# Mutating an antibody Fv against a CopG family regulator

The target is a CopG family transcriptional regulator from Halobacteriales, possibly just one domain of it. The site combines an acidic helical stretch, the loop and helix that follow it, and a lysine-bearing segment near the N-terminus.

Target sequence: MDSIPYKLRRSKVNEGRDQIPFFLREEVVADEDHLQDRLEDDLGEQVYKSDYREAAMVVAQRNPDLVAAVLREWGYDLR

Starting Fv: VH: EVQLQQSGPELVKPGASVKISCKASGYNFAEYRMNWVKQSHGKNLEWIGLISPGRGRTRYNQKFKGKATLTVDKSSRTAYMELLSLTSEDSAVYYCARENNDNNSLDVWGAGTTVTVSS VL: DIQMTQTTSSLSASLGDRVTISCRASQDISNALHWYQQKPDGTVNLLIFYSDSLESGVPSRFSGSGSGTDYSLTISNLEQEDIATYFCQQQKFLPKTFGGGTKLEIK

Modelled complex:
Amino acid sequence: MDSIPYKLRRSKVNEGRDQIPFFLREEVVADEDHLQDRLEDDLGEQVYKSDYREAAMVVAQRNPDLVAAVLREWGYDLR
Amino acid sequence: EVQLQQSGPELVKPGASVKISCKASGYNFAEYRMNWVKQSHGKNLEWIGLISPGRGRTRYNQKFKGKATLTVDKSSRTAYMELLSLTSEDSAVYYCARENNDNNSLDVWGAGTTVTVSS
Amino acid sequence: DIQMTQTTSSLSASLGDRVTISCRASQDISNALHWYQQKPDGTVNLLIFYSDSLESGVPSRFSGSGSGTDYSLTISNLEQEDIATYFCQQQKFLPKTFGGGTKLEIK
Repeated sequence: MDSIPYKLRRSKVNEGRDQIPFFLREEVVADEDHLQDRLEDDLGEQVYKSDYREAAMVVAQRNPDLVAAVLREWGYDLR
Repeated sequence: EVQLQQSGPELVKPGASVKISCKASGYNFAEYRMNWVKQSHGKNLEWIGLISPGRGRTRYNQKFKGKATLTVDKSSRTAYMELLSLTSEDSAVYYCARENNDNNSLDVWGAGTTVTVSS
Repeated sequence: DIQMTQTTSSLSASLGDRVTISCRASQDISNALHWYQQKPDGTVNLLIFYSDSLESGVPSRFSGSGSGTDYSLTISNLEQEDIATYFCQQQKFLPKTFGGGTKLEIK
């Protein structure tokens, strides 16, 4: 049923997903293990890297102001 | 080619400690969690713990807290496990194994390091 | 901790046979089940991940199935190189836990 959560209805971790490559700086990749560890503590089970990466993208899509703040730190919108 | 090269066999006395190395090559060391597994002769495999090499964060099987200490040296792409206060029950083969990013399986294993504790 | 049970500790079969090795979890592990082969020399290889996905480079005569608490590894058309001990491992929950292993011998 469509109302069943994605994790519970899938037969494989990446079912229904497309692979999209990212370019990430080394420090961003290094900090990713901190996010994974924190989520596993909070949720009480191991979390697949593809799951938290997709979840992070959903969070970013729901919070464009937070994404914009990071981009301004990188030098976007300098006035 | 992804490889995990473990240090050679160790013969140690009870009460001593030992530090085993696992040198990684062929992949981005910081991206993959490194796991450690104990195999007692003729016994099941036991998960000891893991280390996230980015910031050095560790997760331990409660059974091995106080026995094992996991560290990494990112510059040499080497993971370490130190075993403290050795007893005959610590005699085993110890494996390092890389955790796959997509499915969290242990997709690459070292050849194992035999630790023998005897007087 | 999640107990992983492989009820068959050793198994003998002939070349060309089809064998099935069973693994049961003490609770639902949602297909977070991997299969490893340990050769007699101690070398450990991943065979199957996430219940039924074949690792790259593993012969297609190996297959995995199962869900929930019950999982199986099937080896068809047994070859001499398949002499090994086979372990299942769950990784939905920490600590990661392994089955007791099934030693396969070929007559």

HC and LC mark the antibody's heavy and light chains, each numbered sequentially. Every structure and every verdict on binding here comes from computation, with no experimental measurement behind it. Each design is built on, and compared with, the best one so far, called the reference.

## The heavy-chain loops and the acidic helix

The first design is HC Ala30→Ile + HC Arg57→Asn, in CDR-H1 and CDR-H2. The starting Fv has no reliable docked position, so neither old residue has known contacts. The pair is predicted to improve binding and becomes the reference. HC Ile30 rests against target Glu26 and Val29, while HC Asn57 hydrogen bonds to target Asp37. A larger hydrophobic group and a compact hydrogen bond donor both seem to suit this helix, but their shares of the gain cannot be separated.

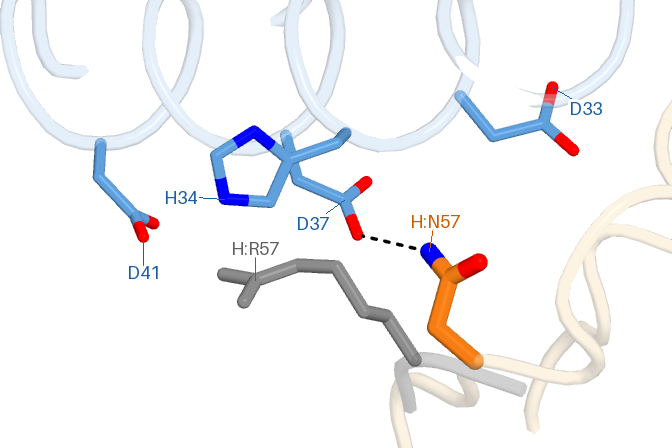
HC Arg57→Asn near target Asp33, His34, Asp37 and Asp41, with the old side chain gray, the new one orange and the target's residues blue. Throughout, dashed lines are the polar contacts of just the one model drawn; some don't hold up in repeat predictions, and the text doesn't count them.

Next comes HC Pro53→Asp + HC Asn103→Arg. The CDR-H2 proline grazes target Asp33, and the CDR-H3 asparagine grazes target Val13 and Tyr48. Predicted binding is essentially unchanged, so the reference stays. HC Asp53 is as marginal as the proline, and HC Arg103 only brushes target Tyr48. Hydrogen bonds appear from the HC Arg55 backbone to target Asp33 and from HC Asn57 to target His34, without a net benefit.

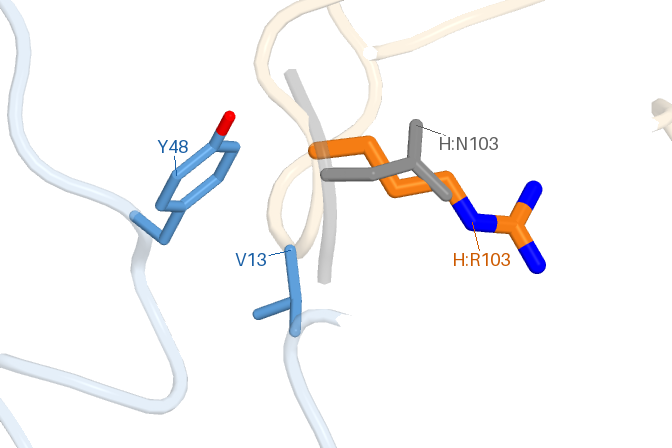
HC Asn103→Arg beside target Val13 and Tyr48.

HC Arg33→Tyr + HC Gly54→Met alters two residues that face the helix. The CDR-H1 arginine lies against target Gln36 and forms salt bridges with Asp37 and Glu40, while the CDR-H2 glycine's backbone hydrogen bonds to target Asp33. This design is computed to be strongly unfavorable, and the Fv no longer settles into a credible pose. Tyrosine cannot replace the charge, and methionine may crowd a close backbone approach. Either could be responsible.

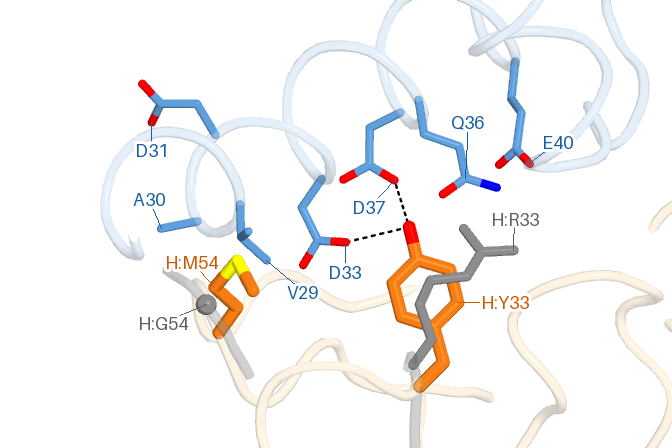
HC Arg33→Tyr + HC Gly54→Met along the target helix, including Asp33, Gln36, Asp37 and Glu40.

## CDR-H3 at target Lys49

HC Asn101→Leu replaces a residue that leans on target Lys49 and shares a backbone-to-backbone hydrogen bond with it. The mutation is computed to be neutral and is not kept. Leucine preserves both contacts, which makes sense if the main chain does most of the work. Elsewhere, HC Arg33 and the LC Gln91 backbone gain hydrogen bonds to target Gln46, while HC Arg33 slips off target Gln36.

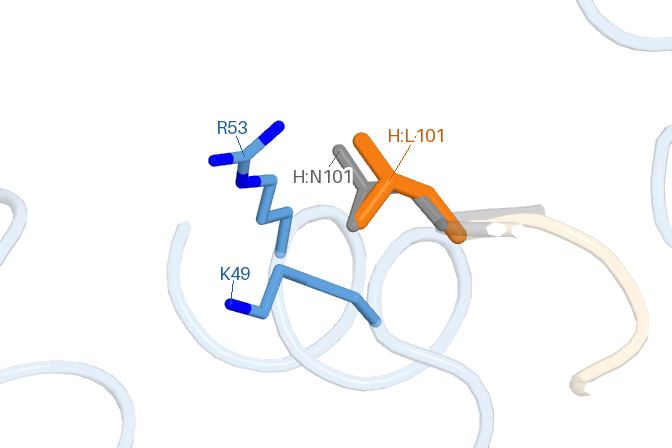
HC Asn101→Leu with target Lys49 and Arg53.

## The arginines facing target Asp37, Glu40 and Asp41

HC Arg33→Ser changes the CDR-H1 arginine alone, the one that touches target Gln36 and pairs with Asp37 and Glu40. Binding is predicted to be severely impaired, and no dependable pose remains. Serine can hydrogen bond, but it probably lacks both the reach and the charge to engage two carboxylates.

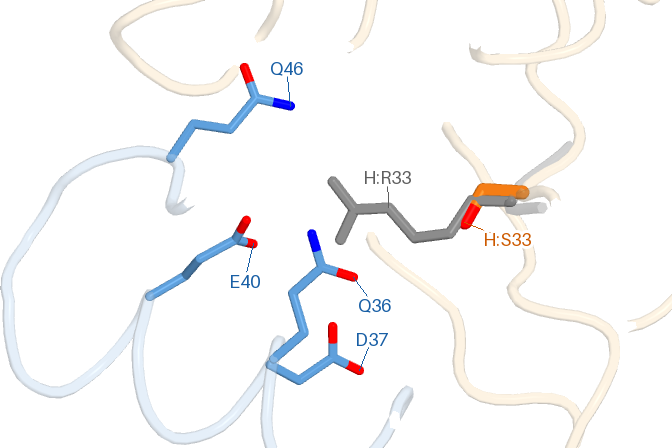
HC Arg33→Ser opposite target Gln36, Asp37, Glu40 and Gln46.

With HC Arg33→Gly, the side chain making those same contacts is removed altogether. This is expected to hurt badly, again leaving the docking uncertain. Tyrosine, serine and glycine differ widely in size but all lack a positive charge, so the lost salt bridges are the likeliest common cause. Serine and glycine also show that losing this arginine is enough by itself.

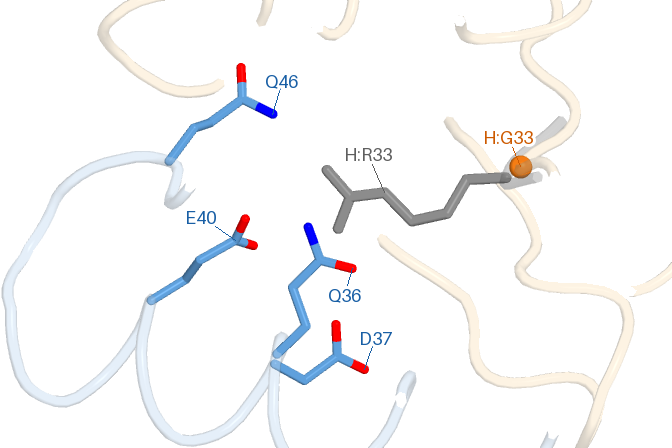
HC Arg33→Gly with target Gln36, Asp37, Glu40 and Gln46.

In CDR-H2, HC Arg59→Met exchanges an arginine that forms salt bridges with target Glu40 and Asp41. The mutation is predicted to diminish binding sharply, and the complex cannot be placed with confidence. Methionine keeps much of the length but offers a nonpolar group to an acidic patch, plausibly leaving those carboxylates poorly solvated.

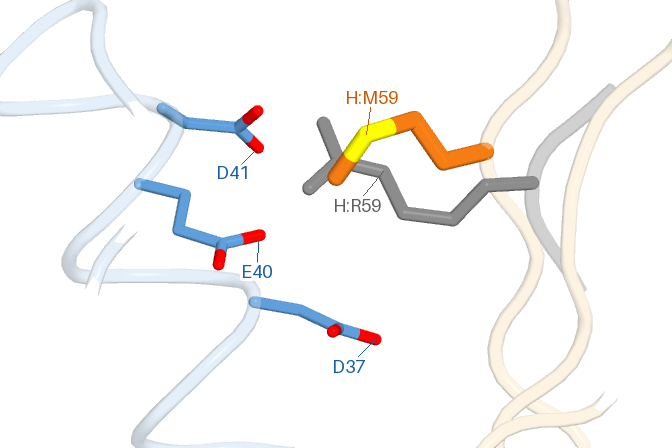
HC Arg59→Met facing target Asp37, Glu40 and Asp41.

## The CDR3 loops around target Gln46 and Tyr48

HC Asn103→Glu returns to the CDR-H3 residue that skims target Val13 and Tyr48. It is expected to help, and this design becomes the reference. The glutamate touches the same two residues just as lightly, so the contacts do not explain the gain. Longer-range attraction to target lysines is one possibility.

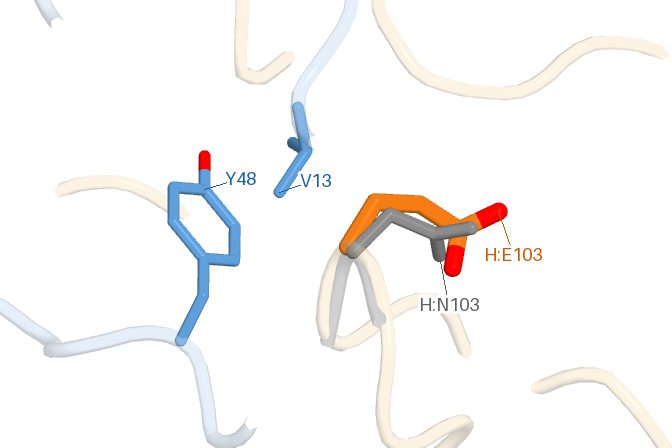
HC Asn103→Glu next to target Val13 and Tyr48.

On the light chain, LC Gln91→Ser shortens a CDR-L3 residue that hydrogen bonds to target Gln46. The change is predicted to boost binding and is carried forward. Serine makes only faint contact with that glutamine, but HC Arg55 gains hydrogen bonds to the target Glu27 backbone and, through its own backbone, to target Asp33. The smaller side chain may let the whole Fv seat better against the helix.

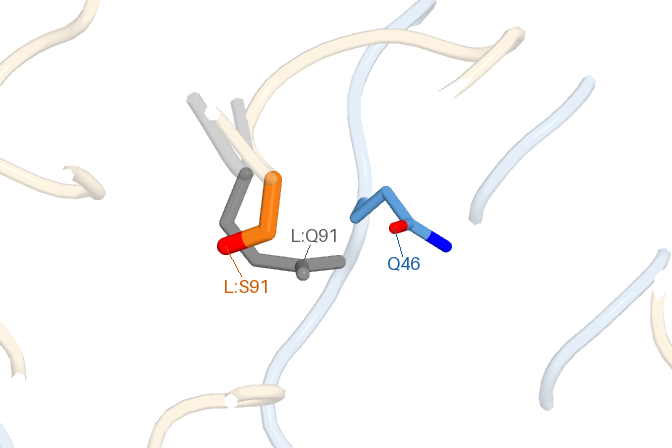
LC Gln91→Ser beside target Gln46.

HC Glu99→Gln removes a charge from a CDR-H3 residue with no persistent target contact. It is computed to be favorable and joins the reference. The glutamine only just reaches target Gln46, but HC Arg33 now hydrogen bonds to that residue and regains a salt bridge with target Asp37 that had lapsed. Perhaps the glutamate was competing for the arginine, or was itself repelled by the acidic surface.

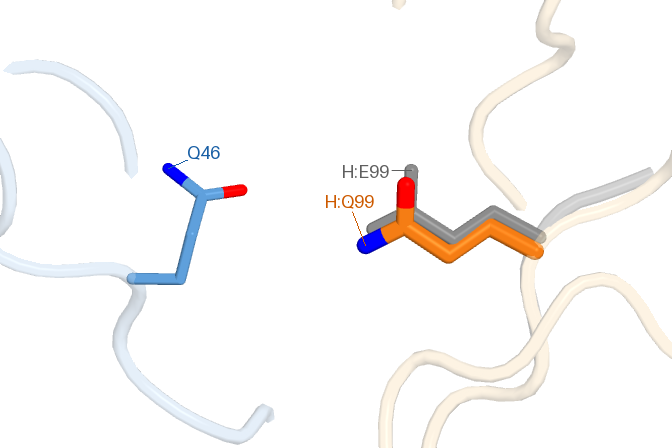
HC Glu99→Gln near target Gln46.

HC Glu103→Phe puts an aromatic ring where the glutamate lightly touches target Val13 and Tyr48. This is predicted to impair binding, so glutamate stays. The ring does pack against target Val13, but HC Arg33 loses its hydrogen bond to target Gln46. Glutamate outperforms both asparagine and phenylalanine here, which suggests that its charge is worth more than extra packing.

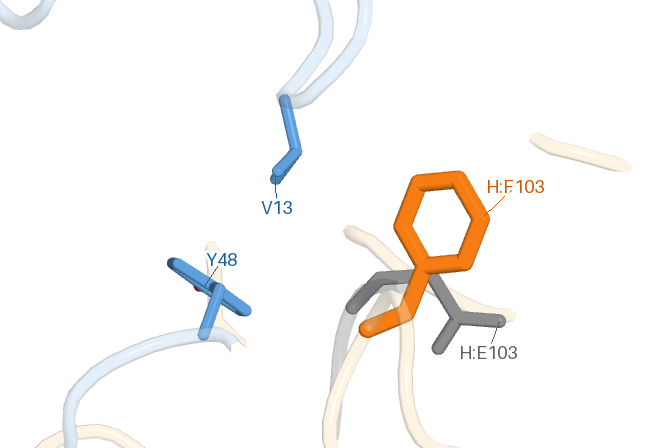
HC Glu103→Phe with target Val13 and Tyr48.

## CDR-H2 at target Asp33

HC Ser52→Arg enlarges a small residue that sits against target Asp33. The mutation is computed to be unfavorable and is dropped. Locally it looks attractive, with salt bridges to target Asp33 and Asp37 and a hydrogen bond to Gln36. However, HC Arg33 loses its contacts with target Gln36 and Asp37, and HC Glu31 loses its salt bridge to target Arg53. The new arginine apparently takes over partners that were already engaged and displaces CDR-H1.

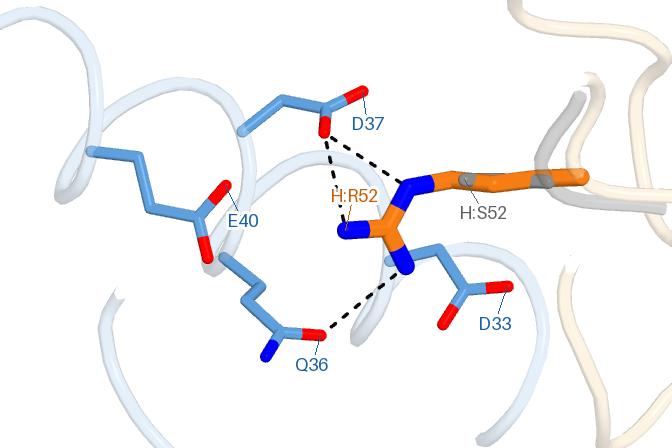
HC Ser52→Arg among target Asp33, Gln36, Asp37 and Glu40.

## The flanks of the site

HC Ile30→Val + LC Lys92→Arg makes two conservative swaps. The isoleucine contacts target Glu26 and Val29. The CDR-L3 lysine lies against target Glu45, shares a backbone hydrogen bond with Gln46 and sits near the like charge of Lys7. Together the mutations are expected to hurt, and neither is kept.

LC Arg92 retains the lysine's contacts and adds a salt bridge to target Glu45. HC Val30 trades target Val29 for Ala30, and HC Glu31 moves against Val29. Meanwhile, the hydrogen bonds from HC Arg33 to target Gln46 and from the HC Arg55 backbone to target Asp33 disappear. A small shift in docking may be the cost, though it cannot be pinned on either mutation.

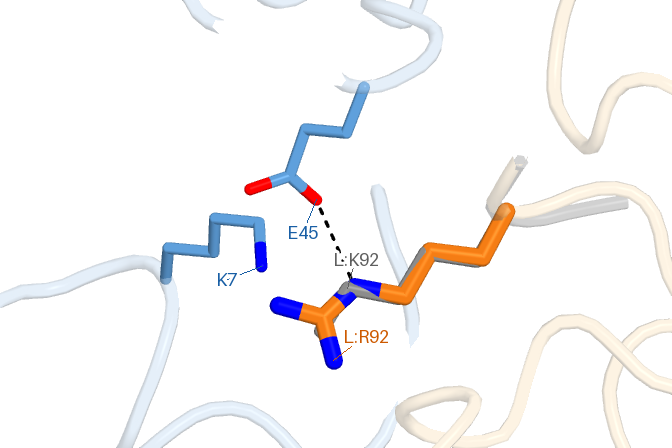
LC Lys92→Arg with target Lys7 and Glu45.

In CDR-L1, LC Ala32→Val adds bulk to a residue at the fringe of target Tyr48. No real change in binding is predicted, and the reference stands. Valine is just as peripheral. HC Asp102 gains packing with target Val13 and hydrogen bonds to Ser50, but hydrogen bonds from the HC Glu31 backbone to target Lys49 and from HC Arg33 to target Gln46 are lost. These changes seem to cancel.

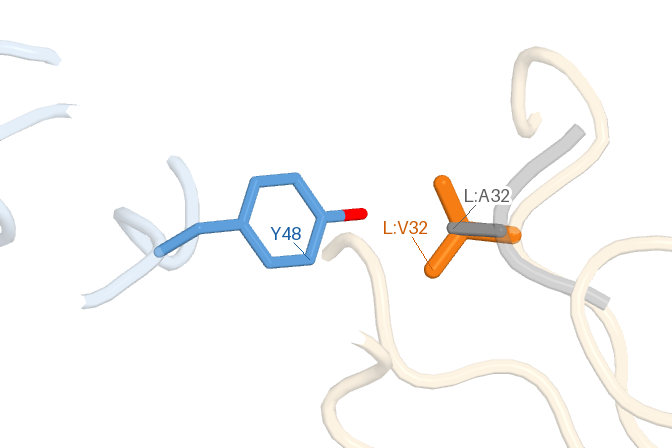
LC Ala32→Val near target Tyr48.

## CDR-H2 at the acidic patch

HC Arg59→Asn replaces an arginine that, in the current reference, forms salt bridges with target Asp37, Glu40 and Asp41. It is expected to make little difference and is not adopted. Asparagine merely grazes target Asp37, so those salt bridges look dispensable in this design. A short polar group may be tolerated beside carboxylates where methionine is not. The reference has also gained three mutations since methionine was tried, and they may make this position less critical.

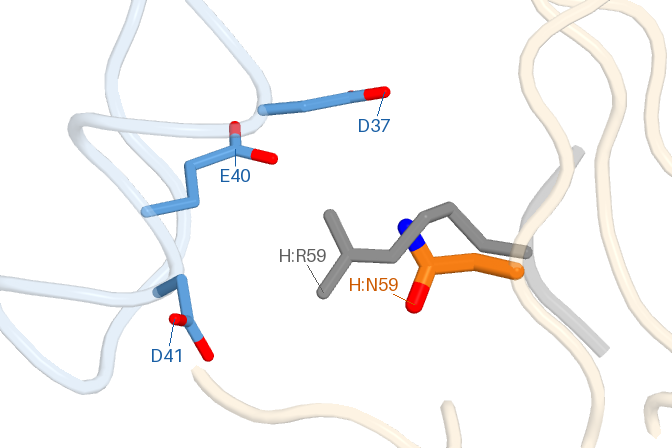
HC Arg59→Asn opposite target Asp37, Glu40 and Asp41.

## The whole interface

The best design is HC Ala30→Ile + HC Arg57→Asn + HC Glu99→Gln + HC Asn103→Glu + LC Gln91→Ser. It is predicted to bind far better than the starting Fv, with moderate confidence in the modelled interface.

Best design: VH: EVQLQQSGPELVKPGASVKISCKASGYNFIEYRMNWVKQSHGKNLEWIGLISPGRGNTRYNQKFKGKATLTVDKSSRTAYMELLSLTSEDSAVYYCARQNNDENSLDVWGAGTTVTVSS VL: DIQMTQTTSSLSASLGDRVTISCRASQDISNALHWYQQKPDGTVNLLIFYSDSLESGVPSRFSGSGSGTDYSLTISNLEQEDIATYFCQQSKFLPKTFGGGTKLEIK

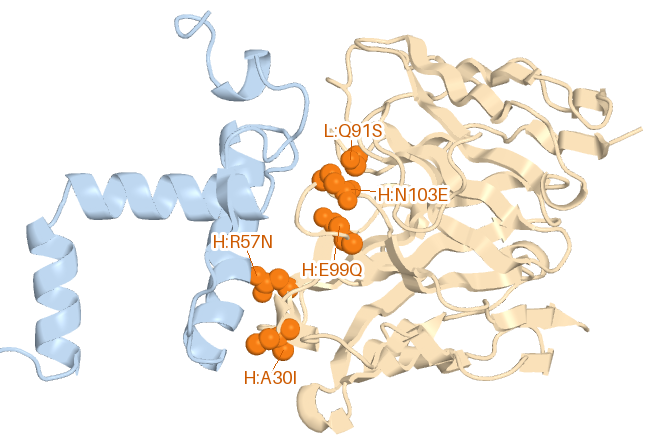
The whole complex, with the target pale blue, the Fv pale orange and side chains that differ from the start as orange spheres.

The predictions favor, above all, arginine at HC 33, reaching target Asp37 and Glu40. HC Arg55, HC Arg59 and the framework residue HC Lys74 add further salt bridges along the acidic helix. Around them, the preferred model has hydrophobic HC Ile30 on target Val29, small HC Ser52 and Gly54 at target Asp33, and polar HC Asn57 at target His34 and Asp37.

Beyond the helix, HC 101 and LC 92 make backbone hydrogen bonds to target Lys49 and Gln46, while HC Glu31 and LC Asp52 pair with target Arg53 and Lys12. The predictions also favor neutral glutamine at HC 99, a small serine at LC 91 and glutamate at HC 103, although none makes much direct contact.

They argue against removing the charge at HC 33, against methionine at HC 59 or phenylalanine at HC 103, and against crowding another arginine into HC 52. On this target, a new contact is worth having only if the existing network around HC Arg33 survives it.